Target, a STAS/SEC14 domain-containing protein from the Bacteroidota/Chlorobiota group: MKYRINFQISGDFLKVELSGNYPLDKFKEISGDIDKVIDENGISKVLVDLRSFEGRFGVFDGITHIENFREESKLLQFAILDMPMNKEKNDFFENASFNRGYKVLFFYSEIEAKKWLGVENAGEFERVLEKEY
Starting binder, an antibody Fv with each chain numbered sequentially from its first residue: VH: DVQLQESGPSLVKPSQTLSLTCSVTGDSITRGFWSWIRKFPGNRLEYMGYVLRDGSPVYNPSLKSRISITRDTSKNQYYLDLNSVTTEDTATYYCANNREGYWGQGTLVTVSA VL: DIVLTQSPATLSVTPGNSVSLSCRASQSVDYYLHWYQQKSHESPRLLIKAASELLSGIPSRFSGSGSGTDFTLSINSVETEDFGMYFCQQDDSLPLTFGGGTKLEIK

Co-folded model of the target and the binder:
Amino acid sequence: MKYRINFQISGDFLKVELSGNYPLDKFKEISGDIDKVIDENGISKVLVDLRSFEGRFGVFDGITHIENFREESKLLQFAILDMPMNKEKNDFFENASFNRGYKVLFFYSEIEAKKWLGVENAGEFERVLEKEY
Amino acid sequence: DVQLQESGPSLVKPSQTLSLTCSVTGDSITRGFWSWIRKFPGNRLEYMGYVLRDGSPVYNPSLKSRISITRDTSKNQYYLDLNSVTTEDTATYYCANNREGYWGQGTLVTVSA
Amino acid sequence: DIVLTQSPATLSVTPGNSVSLSCRASQSVDYYLHWYQQKSHESPRLLIKAASELLSGIPSRFSGSGSGTDFTLSINSVETEDFGMYFCQQDDSLPLTFGGGTKLEIK
Repeated sequence: MKYRINFQISGDFLKVELSGNYPLDKFKEISGDIDKVIDENGISKVLVDLRSFEGRFGVFDGITHIENFREESKLLQFAILDMPMNKEKNDFFENASFNRGYKVLFFYSEIEAKKWLGVENAGEFERVLEKEY
Repeated sequence: DVQLQESGPSLVKPSQTLSLTCSVTGDSITRGFWSWIRKFPGNRLEYMGYVLRDGSPVYNPSLKSRISITRDTSKNQYYLDLNSVTTEDTATYYCANNREGYWGQGTLVTVSA
Repeated sequence: DIVLTQSPATLSVTPGNSVSLSCRASQSVDYYLHWYQQKSHESPRLLIKAASELLSGIPSRFSGSGSGTDFTLSINSVETEDFGMYFCQQDDSLPLTFGGGTKLEIK
């Protein structure tokens, strides 16, 4: 199955939209692509929109992913936008992230996510990258 | 190369605490997810909980008020404490890194007056 | 909790014939569905991870398929060493759960 990733930037704010189906072996590549855009554009606030994405981490893969976050990511805010059916697992990942010093929260409303990031009044997005897999 | 061995009492009285030790050789318990799983009479398996690589425990909510999983990295051991047992806790208890396919041979614990 | 329902509960087969074992999840677990074998007096042995990834050292007559809620373990040309219990297990969501098992026995 294929998936698509869109990057939209406004100042130090990055919106990442994932759509399609999650291939089990692509999380490192997706994470690397996001990190590259963050570094190249001086991003400090990230919204990752998973609402159109079919794949999700299982419990062990999610914890392993959090354990491999780079130290630099502790300076960033990550808002993850998801569907309410995933709340219980997302609460577990949220706690695991905060216990390790990362600012990661899950949201089920884009308005609330943007409010937490402090970007509800962000200007026009410039499309930076659309990648299909 | 990786071996797990359960140890502890085979008989525990109701209302007491069931305490088991898993001794691990061939790998460090700081490298992976180390779990306790039990098999009831009638072949039902239950995932009790596990310890994360940083030592933080994750428990099955059905056991959360009664279970404690801890570790001692200097001995390369991790532990199960299950409080206030009843005869319904009679089972074969396994320690495992089941994600990697490593299991102990299991120890039968009977809860009986 | 995600309930994994395995069918049939018991499957009788003559060695040399092929069989399929079913595991159905009460909600999607994507590919986070794993298959174990447990023979009498032995610990569970992981056969297949992530629905279809056969572990090293497991005979090629074993295969897994499916995703989401419907999963199948297939054994082509069953051998006498294959008799025992088979369990599916999910690690998509907490709590981690096992299916009720299928007993594979000689016909």

Every structure and every binding outcome here is computed, not measured, so read each effect as a prediction.

## Trial 1: VH R53Y and VL L96V

In CDR-H2, VH Arg53 pairs its charge with the target's Glu67 and hydrogen-bonds to the target's Thr64. In CDR-L3, VL Leu96 rests against the target's Phe60. What happens when the arginine becomes an aromatic tyrosine and the leucine becomes a shorter valine?

Prediction: the edited design is predicted to bind worse, so the starting design remains the reference. VH Tyr53 lies against Ile63, Glu67 and Arg100, and its side chain hydrogen-bonds to the backbone of Ala96. VL Val96 still meets Phe60. The charge pair with Glu67 is gone, but with two edits made together, the contacts do not show which one matters.

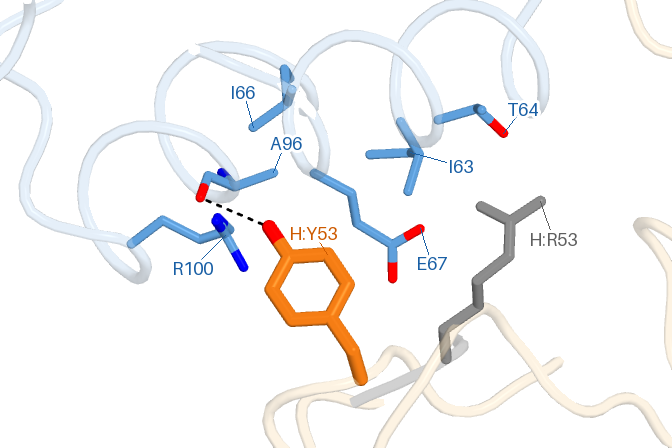
Close-up of VH R53Y, with the old side chain gray, the new one orange, and target residues including Ile63, Thr64, Glu67 and Arg100 blue. Dashes in these pictures mark polar contacts in a single prediction; the discussion ignores those that don't recur across predictions.

## Trial 2: VL Y32F, D91E and D92L

VL Tyr32, in CDR-L1, lies against the target's Phe57, Gly58 and Asp61, and its side chain hydrogen-bonds to Asp61 and to the backbone of Gly58. In CDR-L3, VL Asp91 shares a backbone-to-backbone hydrogen bond with Val59 and touches Phe60, while VL Asp92 forms a salt bridge with Lys89 and a hydrogen bond to it from its own backbone. Can the light chain take all three edits at once?

Prediction: the trio is predicted to destabilize the complex, by a large margin, and the reference stays. The model finds no placement reliable enough to read new contacts from. Y32F removes a hydroxyl and D92L removes a charge that faced a lysine; either loss may contribute, but the trial cannot separate them.

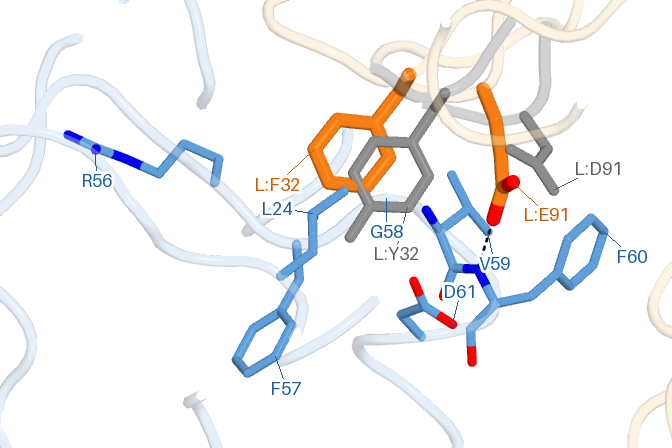
Close-up of VL Y32F and D91E beside the target's Phe57, Gly58, Val59, Phe60 and Asp61.

## Trial 3: VH R53K with VL Y31K and Y32F

VH Arg53 is again the residue that bridges to Glu67 and reaches Thr64. VL Tyr31 has no steady contact with the target, while its neighbor Tyr32 holds Gly58 and Asp61. Does a design with lysine at VH 53 and VL 31, and phenylalanine at VL 32, keep its grip?

Prediction: it scores far below the reference, which is unchanged. Again there is no dependable placement to inspect. Lysine keeps the positive charge at VH 53, so loss of charge there is an unlikely explanation. The missing tyrosine hydroxyl at VL 32 is a plausible contributor, though not an isolated one.

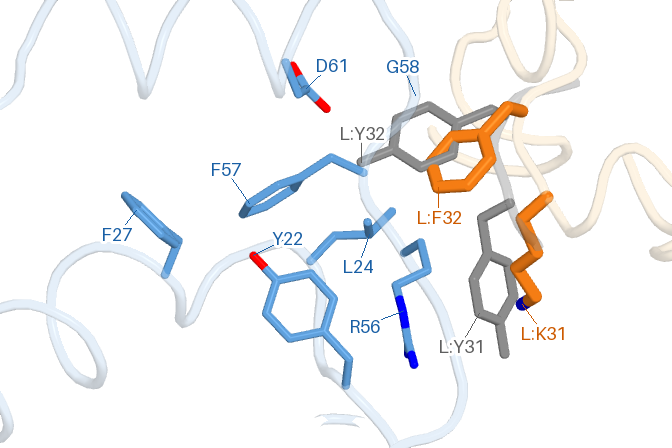
Close-up of VL Y32F and Y31K near the target's Phe57, Gly58 and Asp61.

## Trial 4: VL Y32E and A50L

This trial puts a negative charge at VL 32, in place of the tyrosine that contacts Phe57, Gly58 and Asp61. It also enlarges VL Ala50, a CDR-L2 residue that only grazes the target's Leu24. How do an acid in one loop and a bulkier side chain in the other fare?

Prediction: the pair is expected to reduce affinity greatly, and the reference is kept. No trustworthy contacts emerge for either new residue. One likely problem is that Glu32 would bring a negative charge toward Asp61, which is also negative, but A50L may share the blame.

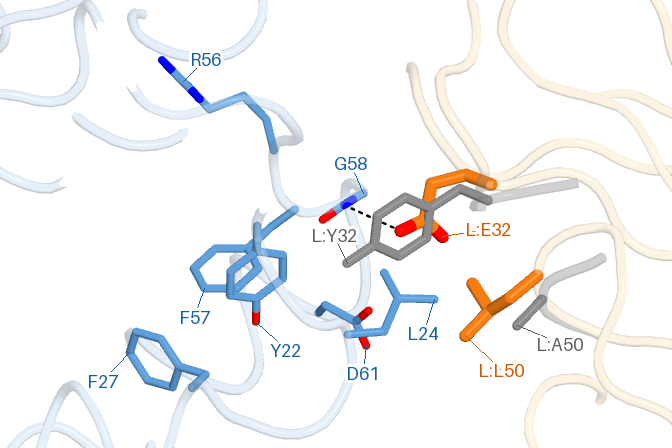
Close-up of VL Y32E and A50L beside the target's Leu24, Phe57, Gly58 and Asp61.

## Trial 5: VL Y32L

Here VL Tyr32 changes alone. Leucine is greasy like the tyrosine ring, but it is not aromatic and has no hydroxyl. Is a hydrophobic side chain enough at this position?

Prediction: the edit is predicted to bind worse, and the reference holds. VL Leu32 still lies against Phe57 and Gly58, but the hydrogen bonds to Asp61 and the Gly58 backbone disappear. Elsewhere, VH Leu52 gains contact with Phe92, and VL Asp91 with Gly58. With only one edit made, the setback belongs to Y32L, and the lost polar contacts are the likely reason.

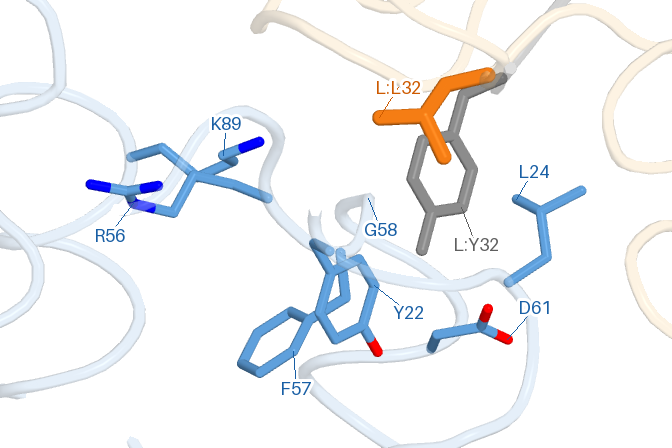
Close-up of VL Y32L with the target's Phe57, Gly58 and Asp61.

## Trial 6: VH D54Q and VL L96F

VH Asp54, in CDR-H2, makes a salt bridge with the target's Arg100. VL Leu96 touches Phe60. Can a neutral glutamine stand in for the acid while a larger, aromatic phenylalanine replaces the leucine?

Prediction: together these edits are predicted to destabilize the complex strongly, so the reference does not move. The modelled placement is too uncertain to give new contacts. Glutamine cannot form a salt bridge with Arg100, which may be part of the cost; the added bulk at VL 96 may be another part.

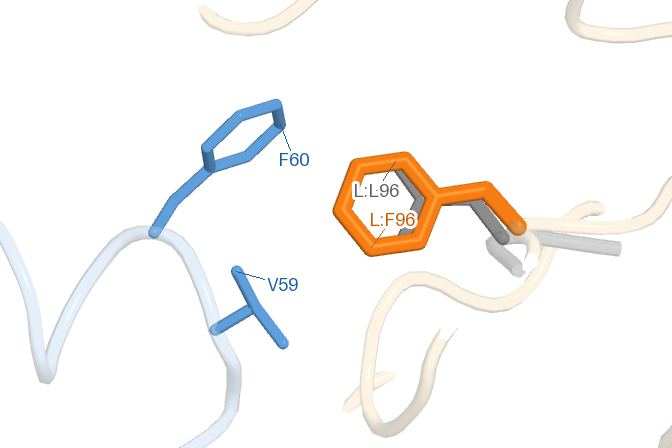
Close-up of VL L96F next to the target's Val59 and Phe60.

## Trial 7: VL Y31V, Y32R and D92E

VL Tyr31 has no steady partner, Tyr32 contacts Phe57, Gly58 and Asp61, and Asp92 pairs with Lys89. The edits place valine at 31, a positive charge at 32, and a longer acid at 92. Could an arginine near Asp61 replace what the tyrosine does?

Prediction: the design scores far below the reference, which carries on as before. No confident arrangement of the new side chains is available. Opposite charges at VL 32 and Asp61 are evidently not enough to rescue this combination, and the contacts cannot say which edit costs most.

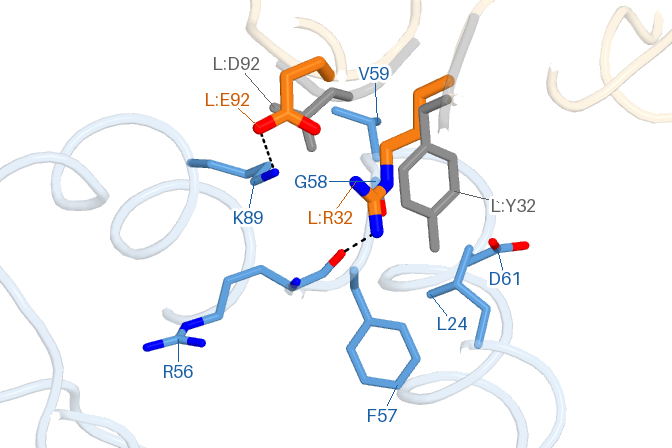
Close-up of VL Y32R and D92E near the target's Phe57, Gly58, Asp61 and Lys89.

## Trial 8: VH N98T

VH Asn98 sits in CDR-H3 and makes no steady contact with the target. Threonine is similar in size but carries a methyl group in place of the amide. Does a change at such a quiet position register at all?

Prediction: it is predicted to bind better, and the design with Thr98 becomes the new reference. Thr98 makes only a glancing contact with Phe60. That is too little to explain the gain, although the effect does belong to this single edit.

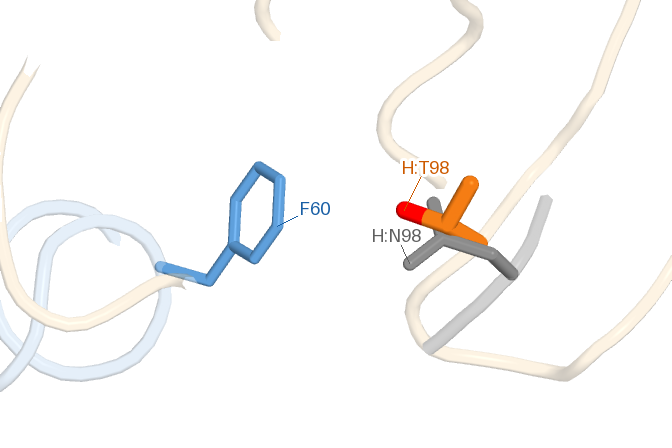
Close-up of VH N98T beside the target's Phe60.

## Trial 9: VH Y50F and L52S

Both edits fall in CDR-H2. VH Tyr50 lies against Phe60, and VH Leu52 against Ile63. One edit strips a hydroxyl from an aromatic ring; the other swaps a greasy side chain for a small polar one. Which way does the balance tip?

Prediction: the pair is expected to enhance affinity, and both edits join the reference. Phe50 now reaches Val59, Phe60 and Ile63, while Ser52 lightly meets Ile63, Glu67 and Arg100. The backbone of VH Arg53 gains a hydrogen bond to Glu67, though VH Asp54 now sits near that same acid. A purely hydrophobic ring suits the greasy patch, a likely part of the gain.

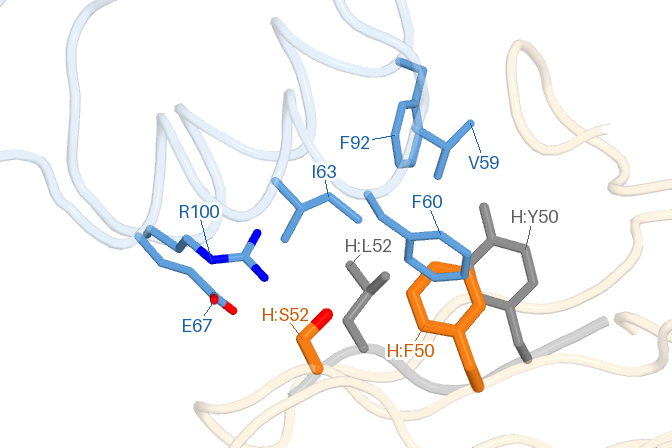
Close-up of VH Y50F and L52S with the target's Val59, Phe60, Ile63, Glu67 and Arg100.

## Trial 10: VH F33Y and R99T with VL D30N

VH Phe33, in CDR-H1, lies against Phe60 and Ile63. VH Arg99, in CDR-H3, touches Phe60 and pairs its charge with Asp61. VL Asp30 skims Gly55 and Arg56. What if the first gains a hydroxyl and the other two lose their charges?

Prediction: the design scores level with the reference, which is retained. Tyr33 keeps its hydrophobic contacts and adds hydrogen bonds to Thr64, including its backbone, and to Glu67. Thr99 still touches Phe60 but gives up the salt bridge, and Asn30 behaves much like Asp30. The new polar contacts may offset the lost charge pair.

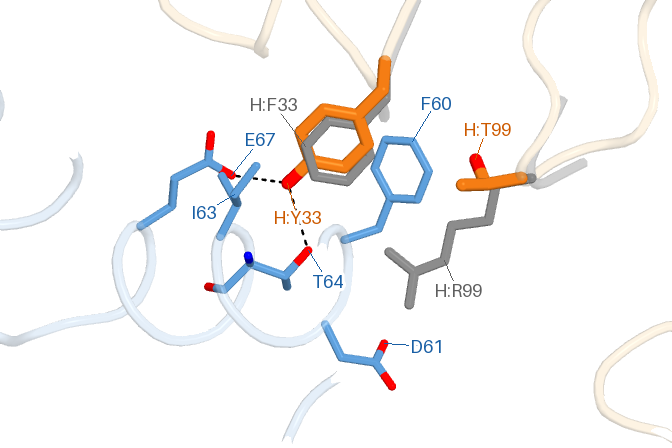
Close-up of VH F33Y and R99T with the target's Phe60, Asp61, Ile63, Thr64 and Glu67.

## Trial 11: VL D91T

VL Asp91 touches Phe60 and shares a backbone-to-backbone hydrogen bond with Val59. Threonine is neutral. Does the acid itself matter here?

Prediction: no real change in affinity is expected, and the reference stays put. Thr91 keeps both contacts. VH Ser52 gains a hydrogen bond to Arg100, while VL Asp92 loses its backbone pairing with Val59. The simplest inference is that the charge at VL 91 does little, since the contacts there survive without it.

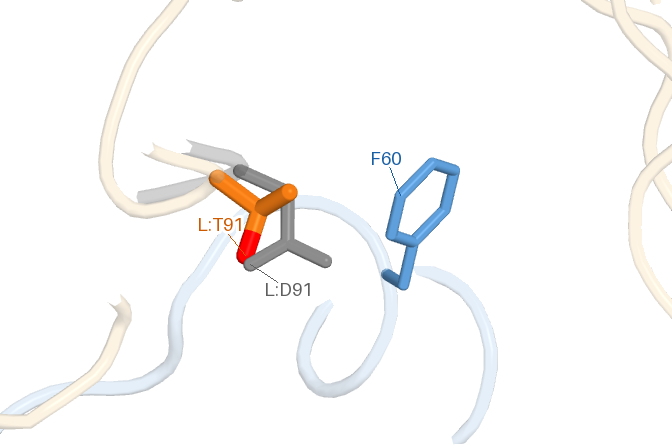
Close-up of VL D91T beside the target's Phe60.

## Trial 12: VL D92N

In the reference, VL Asp92 forms a salt bridge with Lys89, and its backbone hydrogen-bonds to Lys89 and to the backbone of Val59. Asparagine is close in size but uncharged. Is a polar side chain sufficient?

Prediction: the edit scores about even with the reference, which is not replaced. Asn92 hydrogen-bonds to Lys89 through both side chain and backbone, but loses the salt bridge and the Val59 pairing. The new side-chain hydrogen bond probably compensates for some of the lost charge attraction.

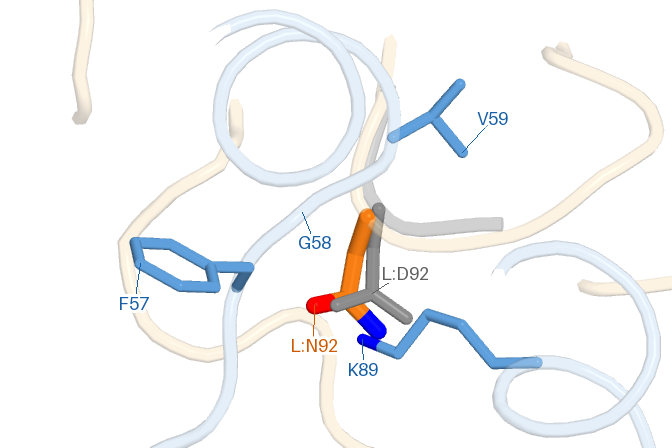
Close-up of VL D92N with the target's Val59 and Lys89.

## Trial 13: VH R53P and R99Q with VL L94P

VH Arg53 holds Glu67 through a salt bridge and a backbone hydrogen bond. VH Arg99 touches Phe60 and bridges to Asp61. VL Leu94, in CDR-L3, rests on Val59 and Phe92. Can two charges go, and two prolines arrive, without loss?

Prediction: the trio is predicted to stabilize the complex, and all three edits enter the reference. Pro53 lies against Glu67, Gln99 keeps Phe60, and Pro94 keeps Val59 and Phe92. VH Ser52 now hydrogen-bonds to Glu67 and Arg100, and the backbone of VH Asp54 to Glu67. These new polar contacts may make up for the lost salt bridges, but no single edit can claim the gain.

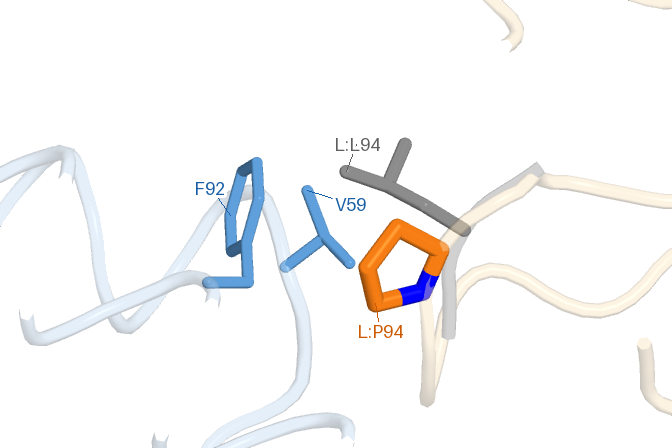
Close-up of VL L94P with the target's Val59 and Phe92.

## Trial 14: VL S93N and L96V

VL Ser93 brushes Val59 and Lys89, and VL Leu96 rests on Val59 and Phe60. Does a larger polar side chain at 93 combine well with a smaller hydrophobic one at 96?

Prediction: the result is on a par with the reference, which stands. Asn93 gains a hydrogen bond to Glu88, while Val96 keeps Phe60 but loses Val59. VH Tyr47 also comes to rest on Phe60. A polar gain and a hydrophobic loss may roughly cancel.

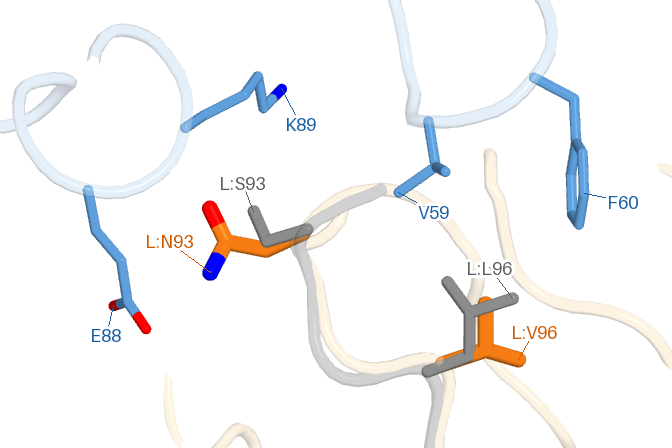
Close-up of VL S93N and L96V with the target's Val59, Phe60, Glu88 and Lys89.

## Trial 15: VH F33L, F50P and S52D

VH Phe33 covers Phe60 and Ile63, VH Phe50 covers those two plus Val59, and VH Ser52 hydrogen-bonds to Glu67 and Arg100. The edits remove two aromatic rings and add an acid. How much does this corner depend on them?

Prediction: the design is predicted to bind far worse, and the reference is unchanged. Leu33 keeps its contacts, but Pro50 has no steady one. Asp52 bridges to Arg100 yet loses Glu67, and VH Pro53 and Asp54 lose contacts with Glu67 too. VH Arg31 gains hydrogen bonds to Asn68 and the Glu67 backbone, and VH Tyr47 meets Phe60. Losing the ring at VH 50 is a likely contributor, as is placing another acid near Glu67.

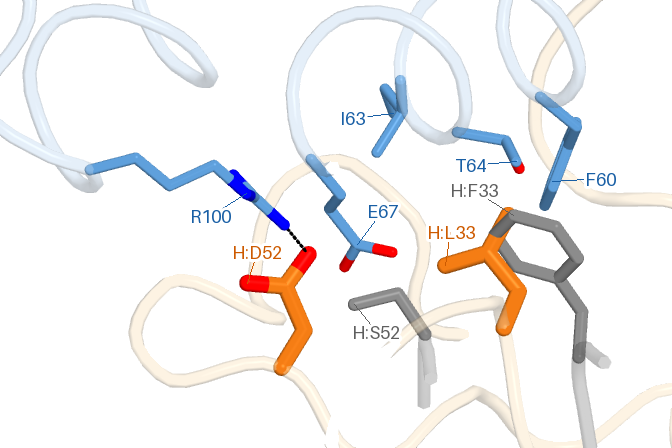
Close-up of VH F33L and S52D with the target's Phe60, Ile63, Glu67 and Arg100.

## The best design and what this target wants

The overall best is the reference set in trial 13. It carries VH Y50F, L52S, R53P, N98T and R99Q with VL L94P, and is predicted to bind far better than the starting design.

Final binder: VH: DVQLQESGPSLVKPSQTLSLTCSVTGDSITRGFWSWIRKFPGNRLEYMGFVSPDGSPVYNPSLKSRISITRDTSKNQYYLDLNSVTTEDTATYYCANTQEGYWGQGTLVTVSA VL: DIVLTQSPATLSVTPGNSVSLSCRASQSVDYYLHWYQQKSHESPRLLIKAASELLSGIPSRFSGSGSGTDFTLSINSVETEDFGMYFCQQDDSPPLTFGGGTKLEIK

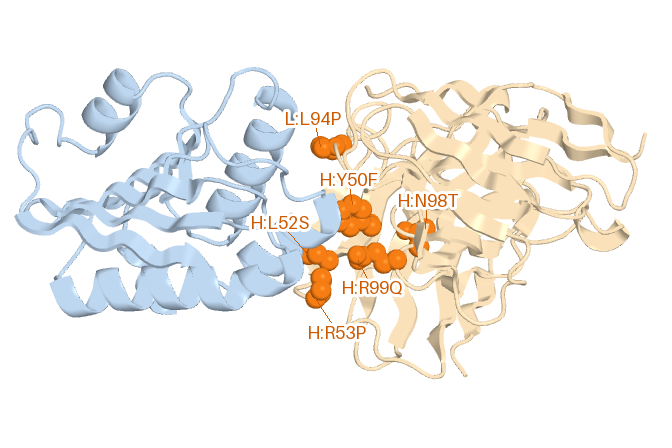
The whole final complex, with the target pale blue, the binder pale orange, and side chains that differ from the start shown as orange spheres.

The predictions favor a hydrophobic center around Val59, Phe60 and Ile63. VH 33 and 50 serve it with aromatic rings; tyrosine at VH 33 also scores level in company, while proline at VH 50 appears in a combination that falls far behind. VL 96 needs a hydrophobic side chain of modest size: leucine is kept, valine has mixed results in combinations, and phenylalanine appears only in a poor one. Proline at VL 94 keeps its hydrophobic contacts.

VL Tyr32 is the clearest position to preserve. Leucine alone is predicted to weaken binding there, and phenylalanine, glutamate and arginine all appear in combinations that do far worse. A side chain offering both a ring and a hydroxyl fits Phe57, Gly58 and Asp61.

Around Glu67 and Arg100, the predictions favor a small polar residue at VH 52 and an acid at VH 54, though neither is tested alone. Arginine at VH 53 is not essential, since proline belongs to the best design. Nor is a charge at VH 99, where glutamine and threonine both hold up in combinations. Facing Lys89, VL 92 works with aspartate or asparagine; leucine and glutamate appear there only in poor combinations. VL 91 tolerates threonine.

What to avoid, then, is giving up the hydroxyl at VL 32, breaking the hydrophobic cover at VH 50, or crowding more negative charge near Glu67. The last two rest on combined edits and remain tentative.